# Design review: a nanobody against a Burkholderiales cupin

The target is a cupin from Burkholderiales.

Target sequence: MSRPASIGAGLVALALAGCAAPQASGIVRTPVLRAAASFPNTEAVVMRVELAAGARAGRHSHPGDEIGYVLEGEGQLLIDGAAPRTVRAGEAFVIPAGIVHDAHNPGTATMRLVGVYMVEQGKPLATPAK

Starting nanobody, numbered sequentially rather than by an antibody scheme: QVQLVESGGGSVQAGGSLRLSCAASGVTSGIYNMGWFRQAPGKQREFVAAILWGNGNTYYADSVKGRFTITRDNAKNTMYLQMDSLKPEDTAVYYCNAFRTYGGYYAERYWGQGTQVTVSS

The two are predicted to dock like this:
Amino acid sequence: MSRPASIGAGLVALALAGCAAPQASGIVRTPVLRAAASFPNTEAVVMRVELAAGARAGRHSHPGDEIGYVLEGEGQLLIDGAAPRTVRAGEAFVIPAGIVHDAHNPGTATMRLVGVYMVEQGKPLATPAK
Amino acid sequence: QVQLVESGGGSVQAGGSLRLSCAASGVTSGIYNMGWFRQAPGKQREFVAAILWGNGNTYYADSVKGRFTITRDNAKNTMYLQMDSLKPEDTAVYYCNAFRTYGGYYAERYWGQGTQVTVSS
């Protein structure tokens, strides 16, 4: 009787990590990179963000600075304490740590951007706000 | 151009209170948002609280909500952090911060020298 070969499920995690689920708010956030920085207990988190036509990201904050870069489309950036700004493909912006902000895509095409977050390892990346 | 001087740090037992102050000076210091960050040894500098210039809105890290209160005296160009119900994990150097964004085009940041807060169990 030959024994069946048992191969460990070493690639099982890759199949689950490859899908980005749509969010209820019309926003899809896809992790791209998580890298330790040269500062103690600091990491850079890189997210690809897609905001559907007419959608809002929802008011929220991050525990560290966010740098965004718009890849495609345009939308409104709504940072508390600042005037609304339209951001377009090729433009960048910064959101200070802790400050509540939102993004709105009032157009008819998907807005796509990259968010880079400089945060302490192990903290939640986003906190919803009212 | 903006200069920040912290005061009010010190040692206190757990459950105690401290009040930090940050005096701002410089050519245009009165138009900046202000806030506090803290840094414990071996950790990154983390956000604690902020108060916005124009509307006076306040923001807090979840770890300090309900225990810390940020306020601002525009006449003295001074910001305060009232810290109540202090815990050993609040032990850190606390840095005053002044900052601006122009609709997210860039962030100007100025830092104070820091003031030590030590909370013993």

Every structure here is predicted, and every effect is computed from the modelled interface rather than measured.

## The CDR2 side and target Asp80

The first design makes the change Tyr59Ile in the binder's CDR2. The tyrosine hydrogen-bonds to target Asp80 and lies against that residue, Ile99 and Val100. With isoleucine, the nanobody is predicted to bind more weakly, so the starting sequence remains the working design. The complex is too uncertain for new contacts to be read. Isoleucine has neither the hydroxyl nor the reach of tyrosine, and probably cannot serve both the acidic residue and its hydrophobic neighbours.

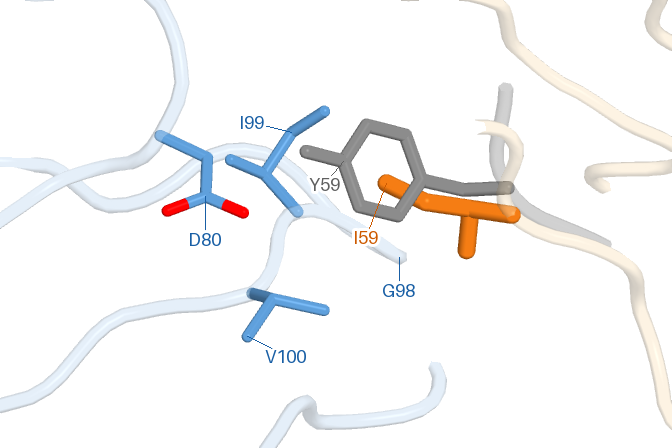
Tyr59Ile, with the old side chain in gray, the new one in orange, and target Asp80, Gly98, Ile99 and Val100 in blue. Dashes in these pictures mark polar contacts in a single prediction; the discussion ignores those that don't recur across predictions.

Leu52Tyr alters another CDR2 residue that rests on target Asp80. This design is expected to be a much weaker binder, and leucine stays. No reliable binding arrangement emerges, though one possibility is that the larger ring crowds the target loop carrying Asp80.

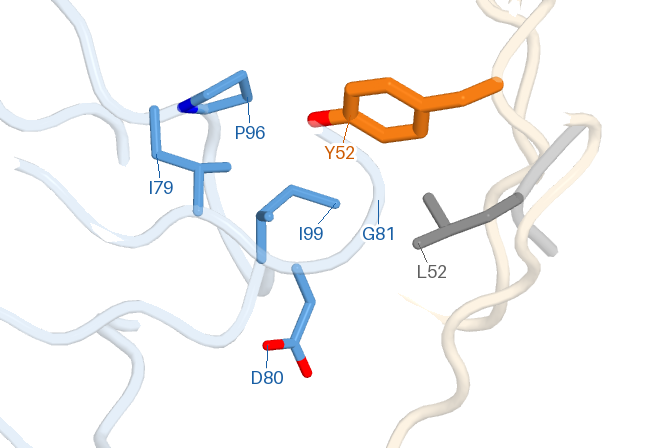
Leu52Tyr beside target Ile79, Asp80, Gly81, Pro96 and Ile99.

## CDR3 across target Asp65, Val94 and Pro96

In CDR3, Arg109Lys replaces an arginine that forms a salt bridge with target Asp65. Predicted binding is weaker, and the change is dropped. The model cannot place this nanobody with confidence. Since lysine is also positive, the result suggests that the site depends on more than charge, perhaps on the reach of arginine and its flat guanidinium group.

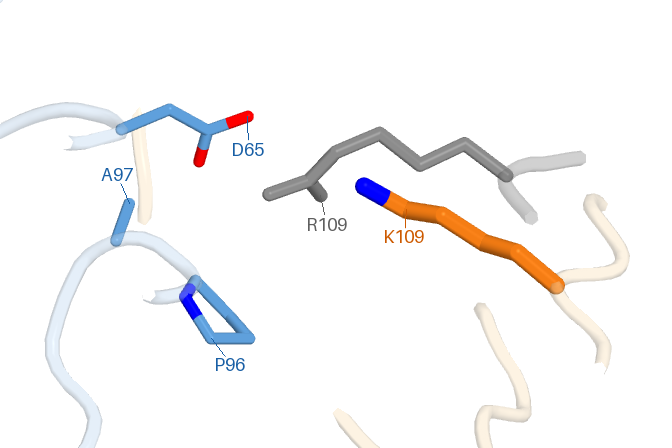
Arg109Lys with target Asp65, Pro96 and Ala97.

Ala107Met lengthens a CDR3 side chain that touches target Val94. The design is predicted to bind much more tightly and becomes the working design. Methionine keeps the contact with Val94 and extends to target Pro96. Its flexible, nonpolar chain probably covers hydrophobic surface that the methyl group of alanine leaves open.

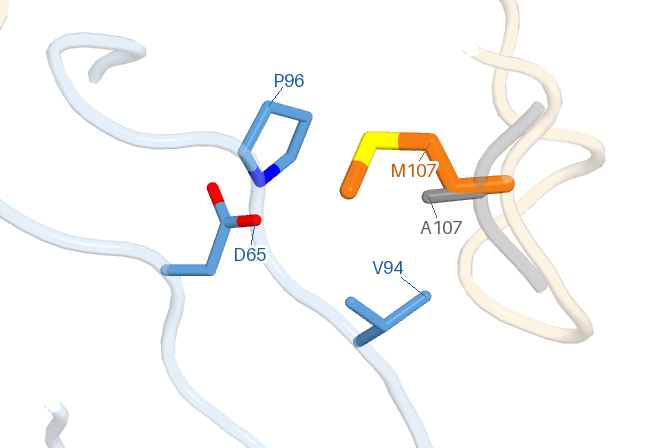
Ala107Met among target Asp65, Val94 and Pro96.

With Met107 in place, Gly104Thr adds a side chain where the binder's main chain hydrogen-bonds to that of target Val94. A much weaker binder is expected, so glycine is retained. Threonine sits against target Arg85, hydrogen-bonds to the backbone of Ala92, and pairs its own backbone with Phe93 instead of Val94. A branched side chain seems to push the loop into a less favorable alignment along this target strand.

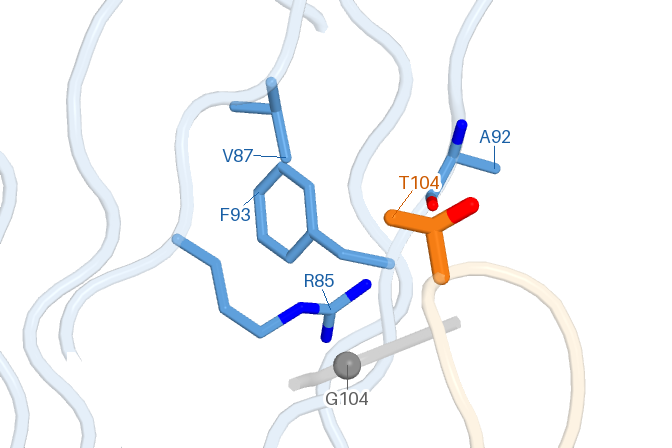
Gly104Thr, with the old binder overlaid on the new pose, near target Arg85, Val87, Ala92 and Phe93.

The next design makes Arg109Lys in the Met107 background, where the arginine still pairs with target Asp65. It is predicted to bind far more weakly than the working design and is set aside. Its placement on the target is again uncertain. The added packing from methionine apparently does not make the arginine dispensable.

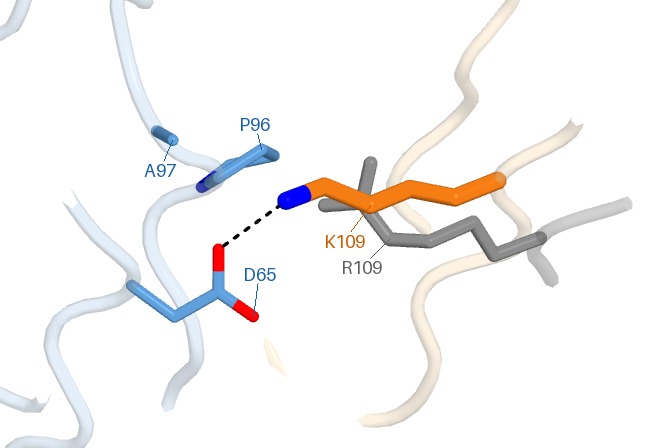
Arg109Lys in the Met107 background, with target Asp65, Pro96 and Ala97.

Arg109Asn puts a short, neutral amide in place of the same partner of target Asp65. The nanobody is expected to be a weaker binder, and arginine stays. Asparagine makes no consistent contact with the target, so the missing salt bridge is a likely cost. The contacts do not explain why it fares less badly than lysine in this background.

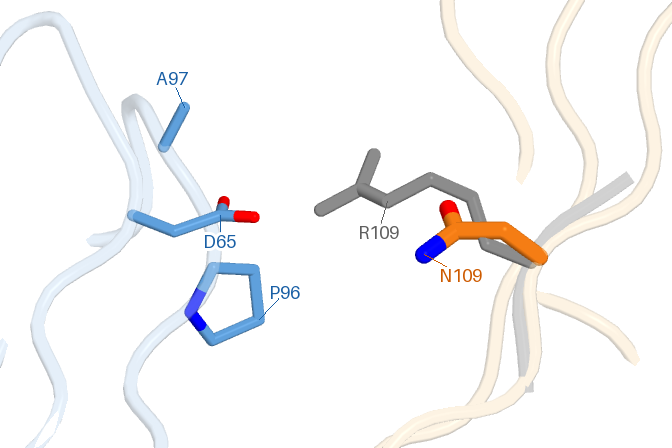
Arg109Asn near target Asp65, Pro96 and Ala97.

Thr101Tyr enlarges a CDR3 residue that only grazes target Val94 and Pro96. Tighter binding is predicted, and the working design now carries both Tyr101 and Met107. The tyrosine lies against target Ile79 and Pro96 and hydrogen-bonds to the backbone of Asp80. Elsewhere, binder Met107 gains a contact with target Asp65, while binder Leu52 loses its contact with Asp80. The benefit plausibly comes from a ring that spans nonpolar surface and brings a hydroxyl within reach of the target's main chain.

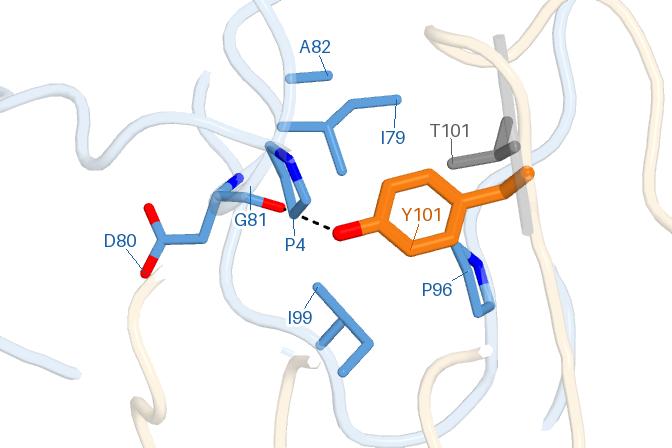
Thr101Tyr with target residues including Ile79, Asp80, Pro96 and Ile99.

Arg109Lys is then made alongside Tyr101 and Met107, again replacing the arginine that bridges to target Asp65. The result is expected to be a much weaker binder and is not carried forward. This time lysine does form the salt bridge, and binder Gln44 gains a hydrogen bond to target Thr42. Keeping the charge pair is therefore not enough in the model. Arginine can engage a carboxylate through paired hydrogen bonds, a geometry that may explain why neither lysine nor neutral asparagine matches it.

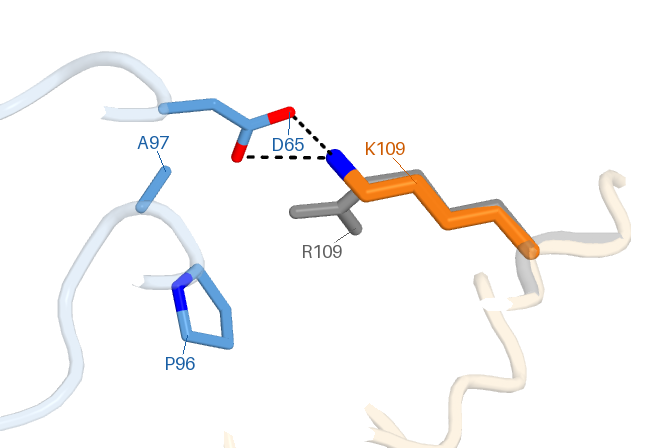
Arg109Lys in the Tyr101 and Met107 background, with target Asp65, Pro96 and Ala97.

## The CDR3 tip at target Arg85, and the CDR2 flank

Gly104Trp places a bulky ring on the binder residue whose backbone hydrogen-bonds to target Arg85 and to the main chain of Val94. This nanobody is predicted to bind much more weakly, leaving the working design as it is. Tryptophan keeps the backbone bond to Arg85 and leans on that residue, but the Val94 pairing disappears. Binder Tyr105 loses its contact with Arg85, and binder Tyr101 shifts its hydrogen bond from the backbone of target Asp80 to that of Val94. Contacts also shift at binder Gln44 and Leu52. Both threonine and tryptophan break the pairing of position 104 with Val94, which suggests that it needs the small size or backbone freedom of glycine.

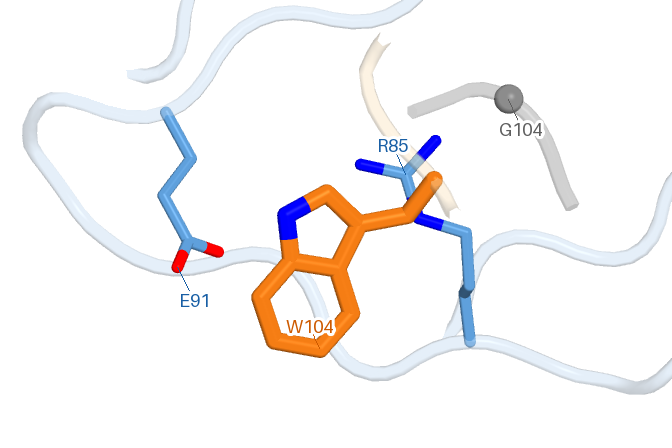
Gly104Trp, with the old binder overlaid on the new pose, beside target Arg85 and Glu91.

In CDR2, Trp53Ile replaces a residue with no lasting contact to the target. The prediction is for weaker binding, so tryptophan is kept. Isoleucine makes no such contact either, but the framework contacts differ. Binder Gly42 loses its backbone hydrogen bond to target Asn41. Binder Gln44 trades its packing against target Thr42 and its bond to the Glu120 backbone for a hydrogen bond to Thr42. Tryptophan may support the shape of the binding loops, although no local contact accounts for the result.

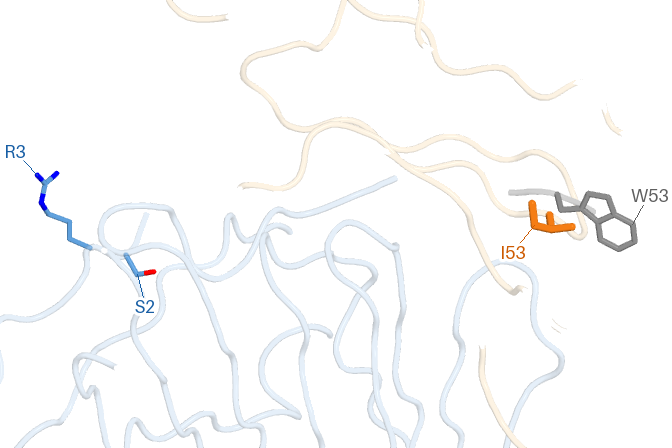
Trp53Ile with target Ser2 and Arg3.

Tyr105Asp introduces a negative charge where a CDR3 tyrosine rests against target Arg85. The design is expected to be a weaker binder and is not adopted. Aspartate stays in contact with Arg85 and forms a salt bridge with it. Binder Met107 loses touch with target Asp65, while binder Leu52 regains target Asp80 and binder Gln44 hydrogen-bonds to target Thr42. The new charge pair may not repay the cost of stripping water from it and giving up a broad aromatic surface against the arginine.

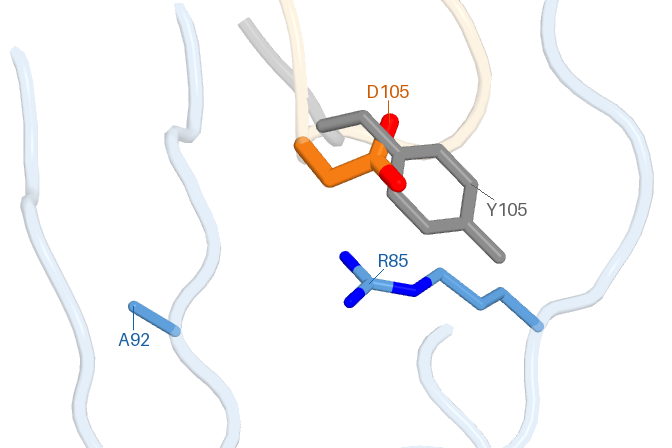
Tyr105Asp beside target Arg85 and Ala92.

## Loop positions bordering the interface

Arg100Leu removes a charge from a CDR3 position that has no consistent partner on the target. Binding is predicted to be far weaker, and arginine remains. The modelled complex is too unreliable to show why. An indirect effect is plausible, with a hydrophobic residue altering the loop's conformation or the charge near the interface.

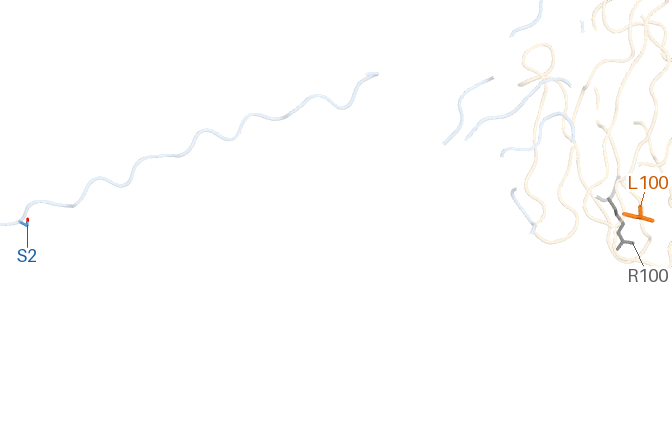
Arg100Leu with target Ser2.

Arg100Lys exchanges the same arginine, which lacks a regular target contact, for another basic residue. The nanobody is predicted to bind about as tightly as the working design, which keeps arginine. Lysine likewise finds no stable partner. Taken with the leucine result, this suggests that a positive charge, or at least a long polar side chain, matters here more than the guanidinium group itself.

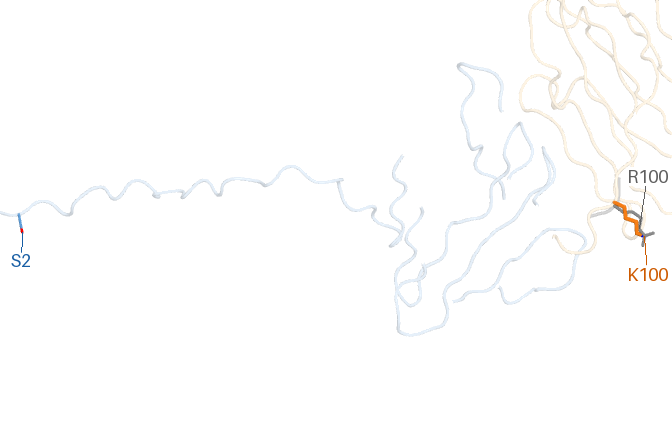
Arg100Lys with target Ser2.

Asn57Ser shortens a polar CDR2 residue that does not steadily touch the target. Expected binding is essentially unchanged, and asparagine is retained. Serine also makes no persistent contact, so swapping these small polar residues probably disturbs little.

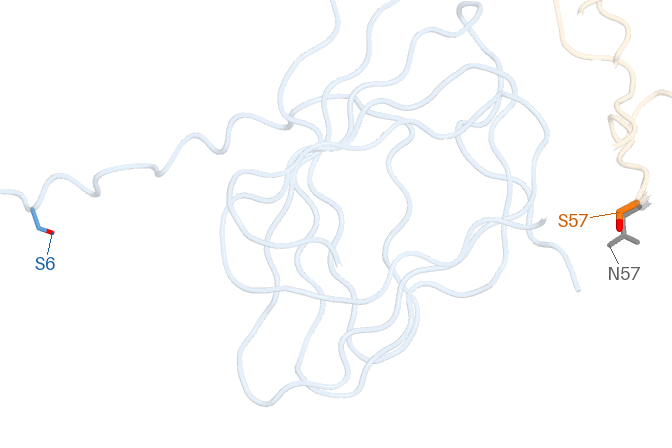
Asn57Ser with target Ser6.

## The interface as a whole

The best design carries Thr101Tyr and Ala107Met. It is predicted to bind much more tightly than the starting nanobody, with moderate confidence in the modelled interface.

Its sequence: QVQLVESGGGSVQAGGSLRLSCAASGVTSGIYNMGWFRQAPGKQREFVAAILWGNGNTYYADSVKGRFTITRDNAKNTMYLQMDSLKPEDTAVYYCNAFRYYGGYYMERYWGQGTQVTVSS

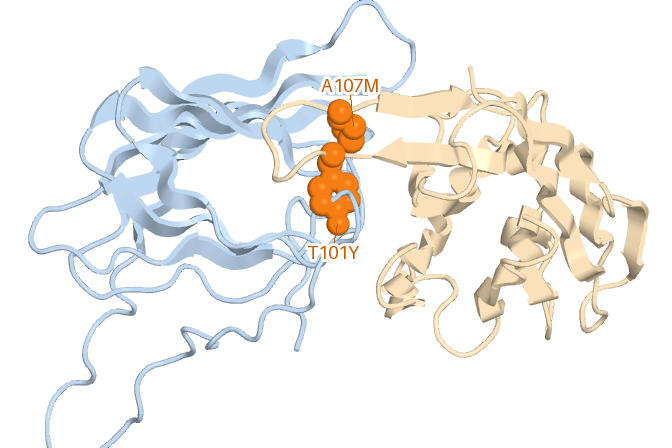
The whole complex, with the target in pale blue, the binder in pale orange, and the side chains from Thr101Tyr and Ala107Met as orange spheres.

The predictions favor a binder that covers the target's nonpolar surface around Ile79, Val94, Pro96 and Ile99. A long, flexible hydrophobic residue suits binder position 107, and an aromatic residue able to hydrogen-bond suits position 101, with both joining binder Phe99 on target Pro96.

Around that patch, the predictions favor arginine at binder position 109 for target Asp65, glycine at 104 for backbone pairing with target Val94, and tyrosine at 105 against target Arg85. Tyrosine at 59 serves target Asp80, Ile99 and Val100 together. The framework also takes part, although its contribution is untested: binder Phe37 and Phe47 meet target Ala97, binder Gly42 and Gln44 engage target Asn41, Thr42, Val119 and Glu120, and binder Glu46 pairs with target Lys123 while lying close to the like-charged Glu120.

Changes to avoid, on these predictions, are added bulk at binder positions 104 and 52, lysine or asparagine at 109, isoleucine at 59 and aspartate at 105. A modelled salt bridge is no guarantee of tighter predicted binding, and a residue without target contacts is not necessarily free to change. Position 57 accepts serine, but the predictions prefer tryptophan over isoleucine at 53 and a basic side chain over leucine at 100.